# Fitting a helical minibinder to a charged β-sheet

A β-sheet covered in lysine, arginine and glutamine is an awkward surface to bind. Its side chains are flexible and well hydrated, so a binder must repay the cost of displacing their water. Such is this site on the Activator of Hsp90 ATPase homologue 1/2-like C-terminal domain-containing protein from Micrococcales.

Target sequence: MTLPNEIAEADAKPTDSIQVVQHVPRPIGEVWERLTQREGIEAFLGEGAMLGGKGDSWHAADGTYGVTRSYHPEQQVRVSWHADAEAPKTMVDLQMEPEGEGTLLTLRHEQLTDEMDRDDLSRRWDAAMHRLTQI

Starting binder, 68 residues: SETQKLLREAQEFYKLIMKDFKKYKRMLRDGIGNPAKVRFIIEDDREDLADYERMIKRYKKELAEMAQ

A model of the two together, with the target as the first chain:
Amino acid sequence: MTLPNEIAEADAKPTDSIQVVQHVPRPIGEVWERLTQREGIEAFLGEGAMLGGKGDSWHAADGTYGVTRSYHPEQQVRVSWHADAEAPKTMVDLQMEPEGEGTLLTLRHEQLTDEMDRDDLSRRWDAAMHRLTQI
Amino acid sequence: SETQKLLREAQEFYKLIMKDFKKYKRMLRDGIGNPAKVRFIIEDDREDLADYERMIKRYKKELAEMAQ
């Protein structure tokens, strides 16, 4: 018989989200401009992905897909995200702000289910953020 | 603190999404744009606003607890 784990305090959090950060040695206007071009969107969401306007769907070649939720220049791109056709909706929120002479990217992937592998997703988003530094 | 930064960011994006939400509600009222798409955007904004409200409440609670 297994007792549920004890929630120690309100500040203990179950992991239904992950966060990845990345410094880009470019001014925020250049980062935004490159992110929103085809190569940037593919670096972010995967090969084949294209972001339309708010409310448009996007699909990557690996079967991931979602909908564009928020699109605020030099501030935020927020999309819904599904791992595949049967997967539940999650939310990916990519934010940027100046950091020194460069840009700090902060990505949060939220609403994760217990079945989702957080280490694999963190590696996915770390790789995506690293690709964004290369463009 | 990191929580203070997260609270400020959530409040800022809440304001931006609320402005967008009001714009699309006006568009629907005025018959501007594709009405089916505009309605989906309104509902997506409503969901995102609710998400930011929950985050703001959480961060405010965390800050109150740190002050003890």

All structures and verdicts on binding here come from computed predictions, not measurements. Each mutant is made from, and compared with, the best so far, called the working design. Residues belong to the binder unless marked as the target's.

## 1. D44L

Q: Is D44L predicted to make the binder stickier toward the target?

A: Yes, it is predicted to be far stickier. On helix 2, D44 forms a salt bridge with target R69. Leucine gives that up, but still lies against the arginine and makes a backbone hydrogen bond with it. F40 also settles onto target G55, while Y24 stops packing against target K54, and D48 against target R78. Covering the arginine's hydrocarbon stem may be worth more here than pairing its charge. This mutant becomes the working design.

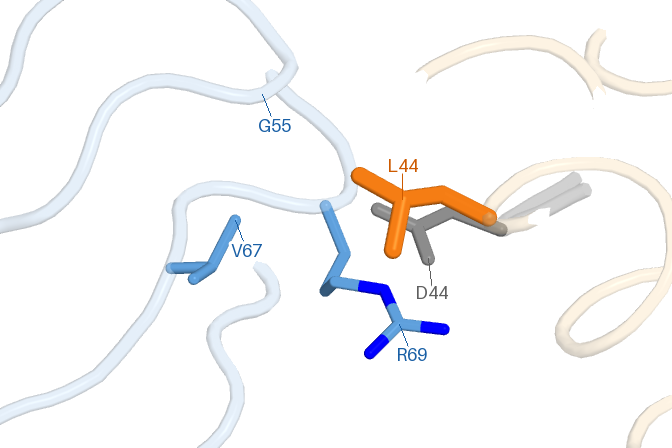
D44L beside target G55, V67 and R69, with the old side chain gray, the new one orange and target residues blue. Throughout, dashed lines are the polar contacts of just the one model drawn; the text goes by what most predictions agree on, which may be fewer bonds.

## 2. Y52Q/R54S

Q: Would Y52Q/R54S give a better predicted binder than the working design?

A: No, a worse one is predicted. On helix 2, Y52 hydrogen-bonds to target Q76 and rests against target R78, whereas glutamine only grazes that arginine. The binder shifts, and E9 pairs with target R108. Position 54 makes no lasting contact either way, so losing the ring is the likelier cause, though neither mutation is tested alone.

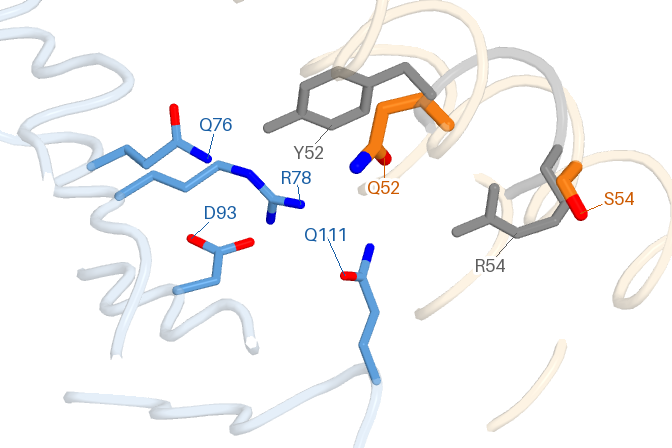
Y52Q/R54S with target Q76, R78, D93 and Q111.

## 3. E12K/L16Y

Q: Is the E12K/L16Y mutant expected to bind more tightly?

A: Yes, tighter binding is expected. On helix 1, E12 only brushes target Q75, but lysine hydrogen-bonds to it. Y16 keeps leucine's contact with target H72 and adds packing and a hydrogen bond with target Q75. F13 no longer leans on target H72, nor D48 on target R69. Engaging the glutamine's amide plausibly helps, but the credit cannot be divided. Both mutations join D44L in the working design.

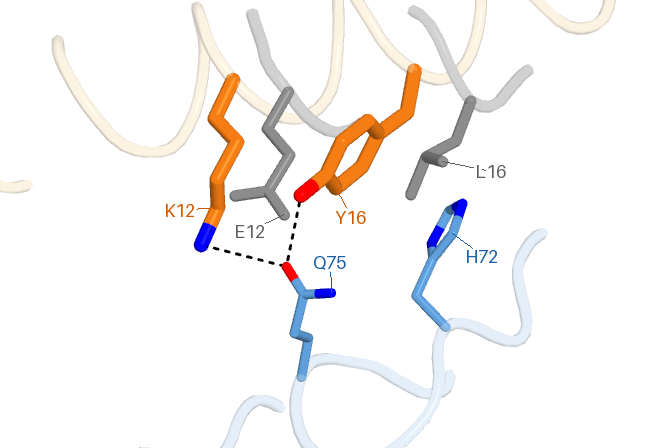
E12K/L16Y with target H72 and Q75.

## 4. E2D/E62Y

Q: Could E2D/E62Y boost the predicted affinity?

A: No, predicted binding stays about level. Position 2 trades a glancing contact with target Q19 for a place near the like-charged target E9. Position 62 skims target A12 with either side chain, and F13 regains target H72. The helix ends seem too peripheral to matter much, and neither mutation is kept.

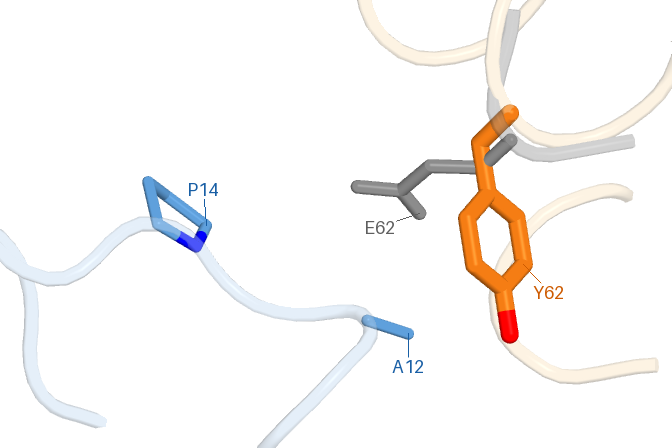
E62Y near target A12 and P14.

## 5. L44K/E47F

Q: Is L44K/E47F expected to make the binder stickier?

A: No, it is expected to be far less sticky. L44 covers target R69 while E47 pairs with its charge. The mutant docks differently, with K44 against target H72, Q75 and Q76 and hydrogen-bonded to target Q95, and F47 on target H72. Adding a positive charge beside the arginine while removing a negative one probably disfavors the original arrangement.

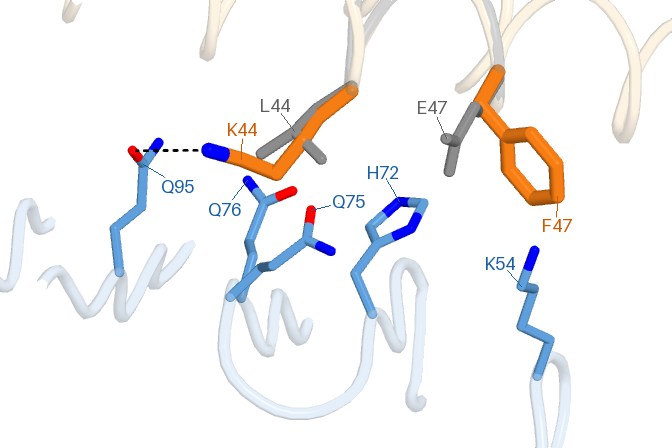
L44K/E47F with target H72, Q75, Q76 and Q95, the old binder overlaid on the new pose.

## 6. L6Y/R58V

Q: Would ordering L6Y/R58V get you a better binder, by prediction?

A: No, a roughly equivalent one is predicted. L6 on helix 1 rests against target R108, while tyrosine only skims target Q19 and R108. On helix 2, valine loses R58's faint contact with target P14. These contacts appear to contribute little, and the working design stands.

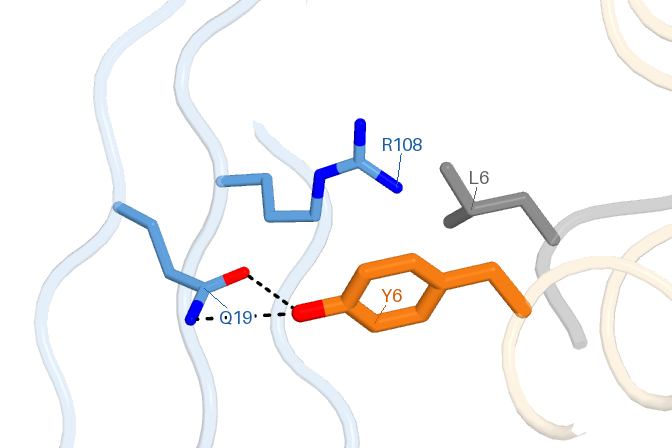
L6Y near target Q19 and R108.

## 7. I17T

Q: Does the I17T mutant bind more tightly in the model?

A: No, modelled binding is about as tight. I17 on helix 1 just reaches target S70, and the smaller, more polar threonine has no consistent partner. There is apparently little to lose here.

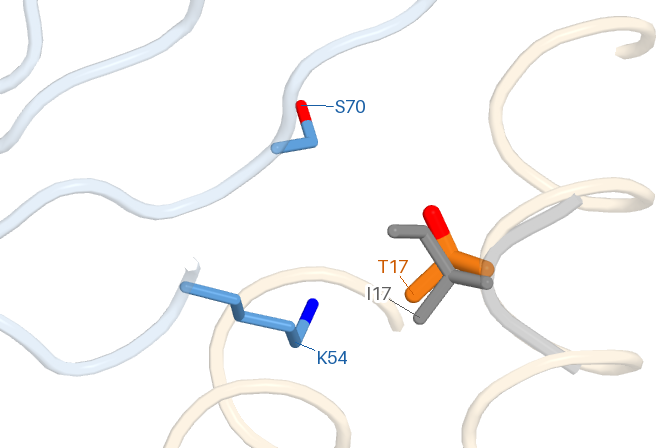
I17T near target K54 and S70.

## 8. D45R/E65A

Q: Could D45R/E65A raise the computed affinity?

A: No, computed binding falls sharply. D45 on helix 2 forms a salt bridge with target K54. Arginine instead puts a positive charge beside that lysine, hydrogen-bonding to the backbone of target R69 as the binder shifts. Position 65 has no stable contact before or after, so the charge reversal is the probable cause, although it is not isolated.

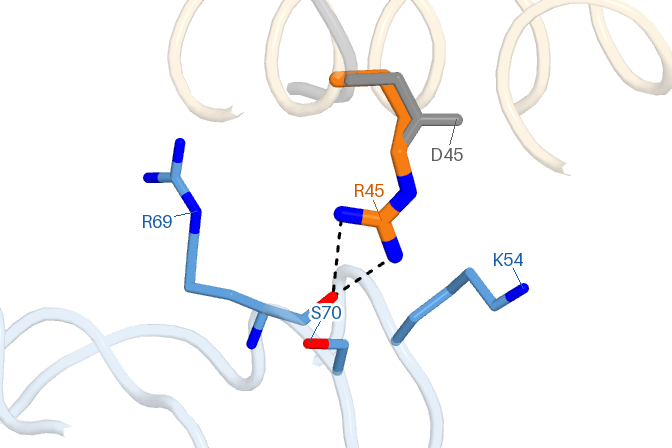
D45R with target K54, R69 and S70.

## 9. E47D

Q: Is E47D predicted to give a stickier binder?

A: No, predicted stickiness is about unchanged. The shorter acid keeps the salt bridge from helix 2 to target R69 and adds one to target K89. It also touches target A8 and hydrogen-bonds to its backbone. The contacts do not explain why these additions bring no gain, and E47 stays.

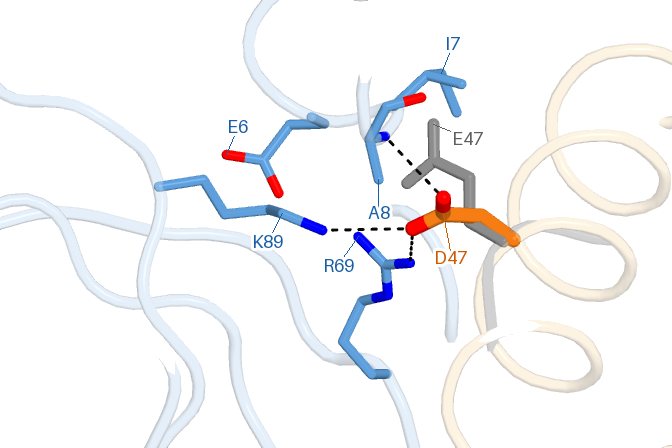
E47D with target A8, R69 and K89, the old binder overlaid on the new pose.

## 10. D20P

Q: Would D20P be expected to yield a better binder?

A: No, a far worse one is expected. D20 forms a salt bridge with target K54, which proline scarcely reaches, although D48 regains its packing against target R69. Proline also lacks the backbone NH that a helix uses for hydrogen bonding, so the penalty may reflect both the lost charge and strain in helix 1.

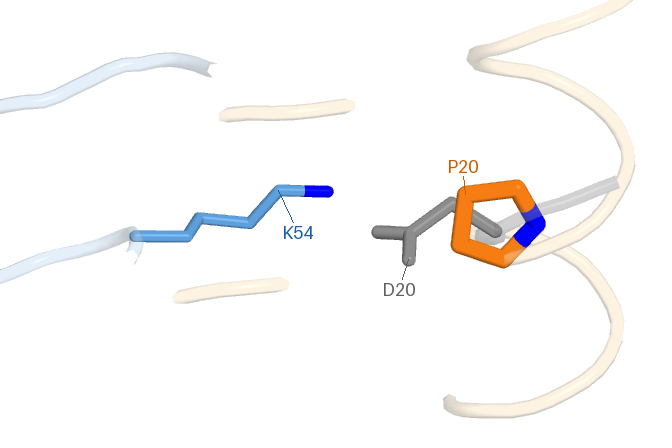
D20P beside target K54.

## 11. K12H/F13T

Q: Is the K12H/F13T mutant predicted to hold the target more tightly?

A: No, the predicted hold is looser. Histidine loses K12's hydrogen bond to target Q75. F13 spreads across target Q75, Q76 and Q95, whereas threonine hydrogen-bonds to target Q76 and meets target R78. Y16 also lets go of target Q75, and D51 switches its salt bridge from target R78 to target K89, which E47 now touches. Helix 1 seems to grip the glutamines as a unit, though either mutation could be what upsets it.

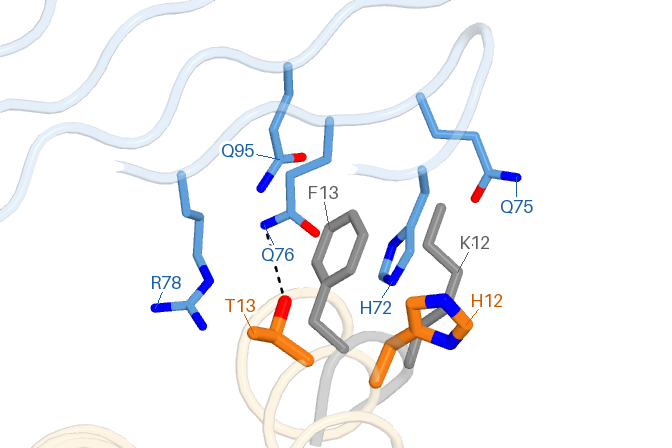
K12H/F13T with target H72, Q75, Q76, R78 and Q95.

## 12. E2L/L44D

Q: Could E2L/L44D strengthen the modelled binding?

A: No, modelled binding weakens greatly. Position 2 loses only a faint contact with target Q19. Aspartate at 44 stays against target R69 and restores the salt bridge. Since mutant 1 tests the opposite swap alone, L44D is probably responsible. An ion pair may not repay the cost of stripping water from an acid in this spot.

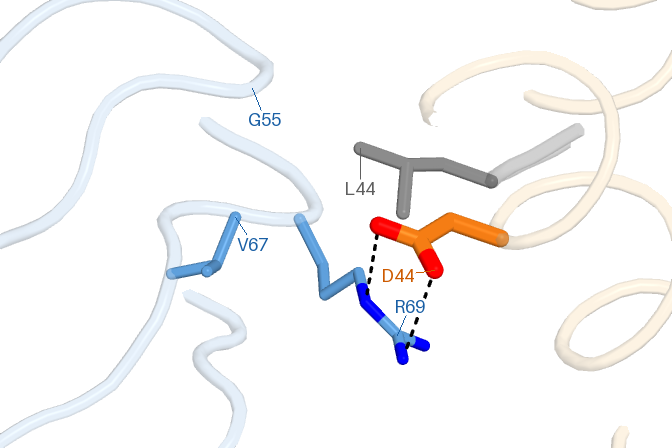
L44D with target G55, V67 and R69.

## 13. L44Y

Q: Does the model make L44Y stickier toward the target?

A: No, it is modelled as less sticky. Tyrosine keeps leucine's contact with target R69 and extends to target G55 and V67. However, F40 leaves target G55 and Y16 stops packing against target Q75, even as F13 settles onto target H72 and D48 onto target R69. The larger ring may crowd out F40, suggesting that size matters here alongside hydrophobicity.

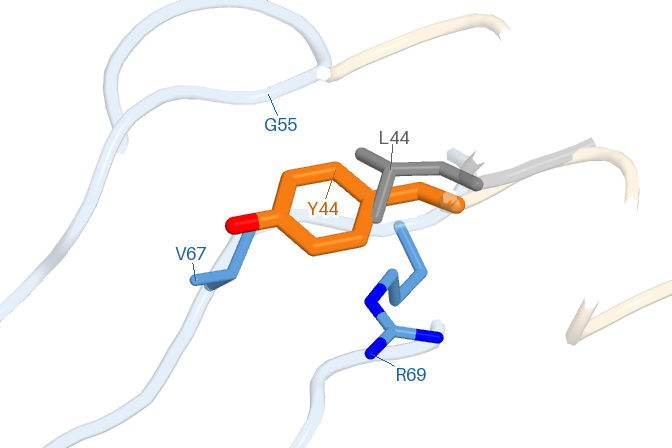
L44Y with target G55, V67 and R69.

## 14. D45E

Q: Would choosing D45E give you a better predicted binder?

A: No, the prediction is about equivalent. Glutamate preserves the salt bridge with target K54 and lays its longer chain against the lysine, while D48 nestles against target R69. Taken with mutant 8, this suggests that charge matters more than length at 45. The working design keeps D45.

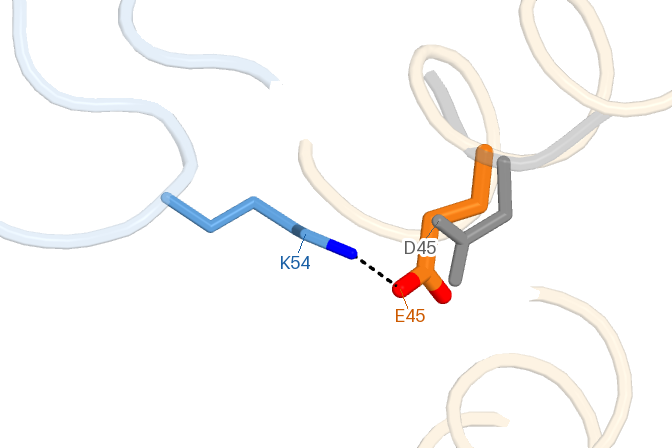
D45E beside target K54.

## 15. E65V

Q: Is computed binding tighter for the E65V mutant?

A: No, it is computed to be about as tight. Near the end of helix 2, neither glutamate nor valine keeps hold of the target, so the added hydrophobic surface presumably has nothing to cover.

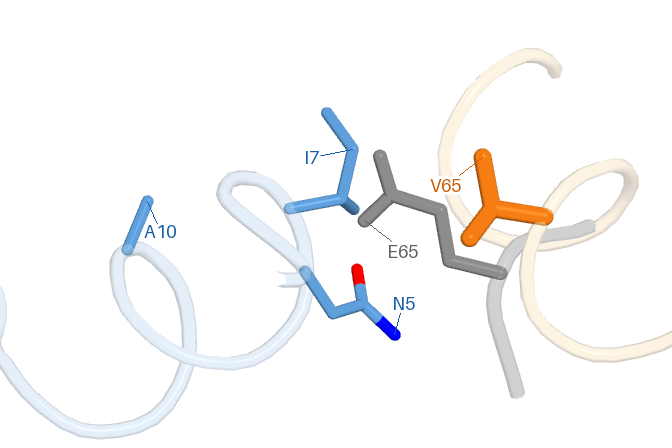
E65V with target N5, I7 and A10.

## 16. R58L/E65W

Q: Could R58L/E65W boost the expected affinity?

A: No, expected binding stays roughly level. Leucine drops R58's light touch on target P14, and tryptophan, like E65, finds no lasting partner. Y16 also loses its packing against target Q75, at no evident cost. This end of helix 2 seems poorly placed to use hydrophobic bulk.

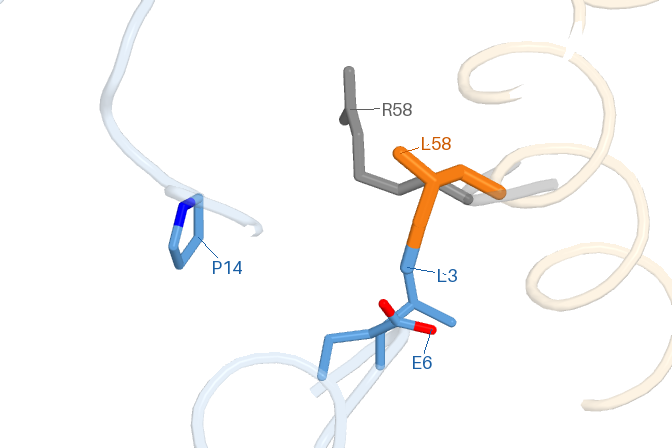
R58L with target L3, E6 and P14.

## 17. E65N

Q: Is E65N predicted to make the binder stickier?

A: No, the prediction is essentially unchanged. Neither the acid nor the neutral amide engages the target consistently, which fits the tolerance of valine and tryptophan here. The mutation is not kept.

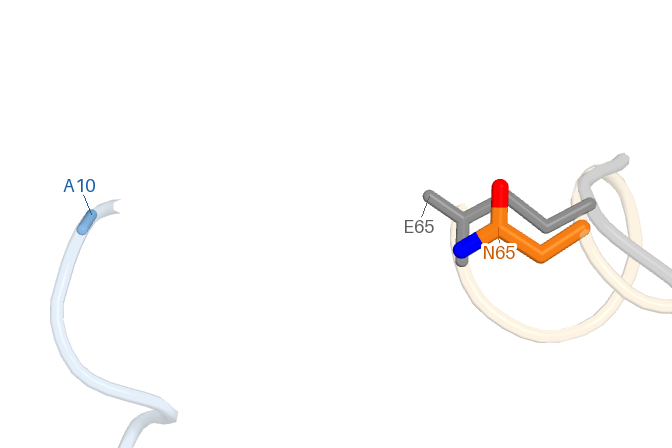
E65N with target A10.

## What this target wants from a binder

The best design of the series carries E12K/L16Y/D44L and is predicted to bind far better than the start, with a confidently modelled interface.

Its sequence: SETQKLLREAQKFYKYIMKDFKKYKRMLRDGIGNPAKVRFIIELDREDLADYERMIKRYKKELAEMAQ

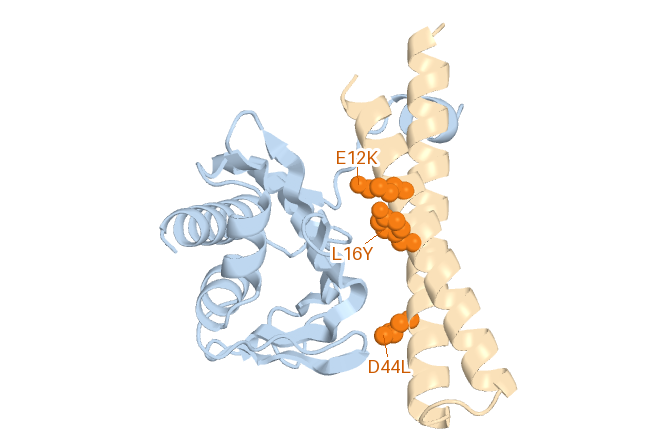
The final complex, with the target pale blue, the binder pale orange and the side chains changed by E12K/L16Y/D44L as orange spheres.

On helix 2, the predictions favor a medium-sized hydrophobic side chain at 44, lying against target R69, where leucine outranks both aspartate and tyrosine. Nearby, F40 and I41 cover target G55 and K54. Acids surround this patch: D45 and helix 1's D20 meet target K54, E47 and D48 meet target R69, and D48 and D51 meet target R78. Either acid serves at 45 and 47.

Over the target's glutamines, the predictions favor aromatic rings and hydrogen-bond donors, supplied by K12, F13, Y16 and Y52, although the evidence for these comes from paired mutations.

They disfavor charge at 44, a positive residue at 45, proline at 20, and small polar replacements for the rings at 13 and 52, with some of these inferred from double mutants. Changes at 6, 17, 58, 62 and 65 leave predicted binding about level, so the choices that appear to count lie where the helices cross the target's basic and glutamine-rich patches.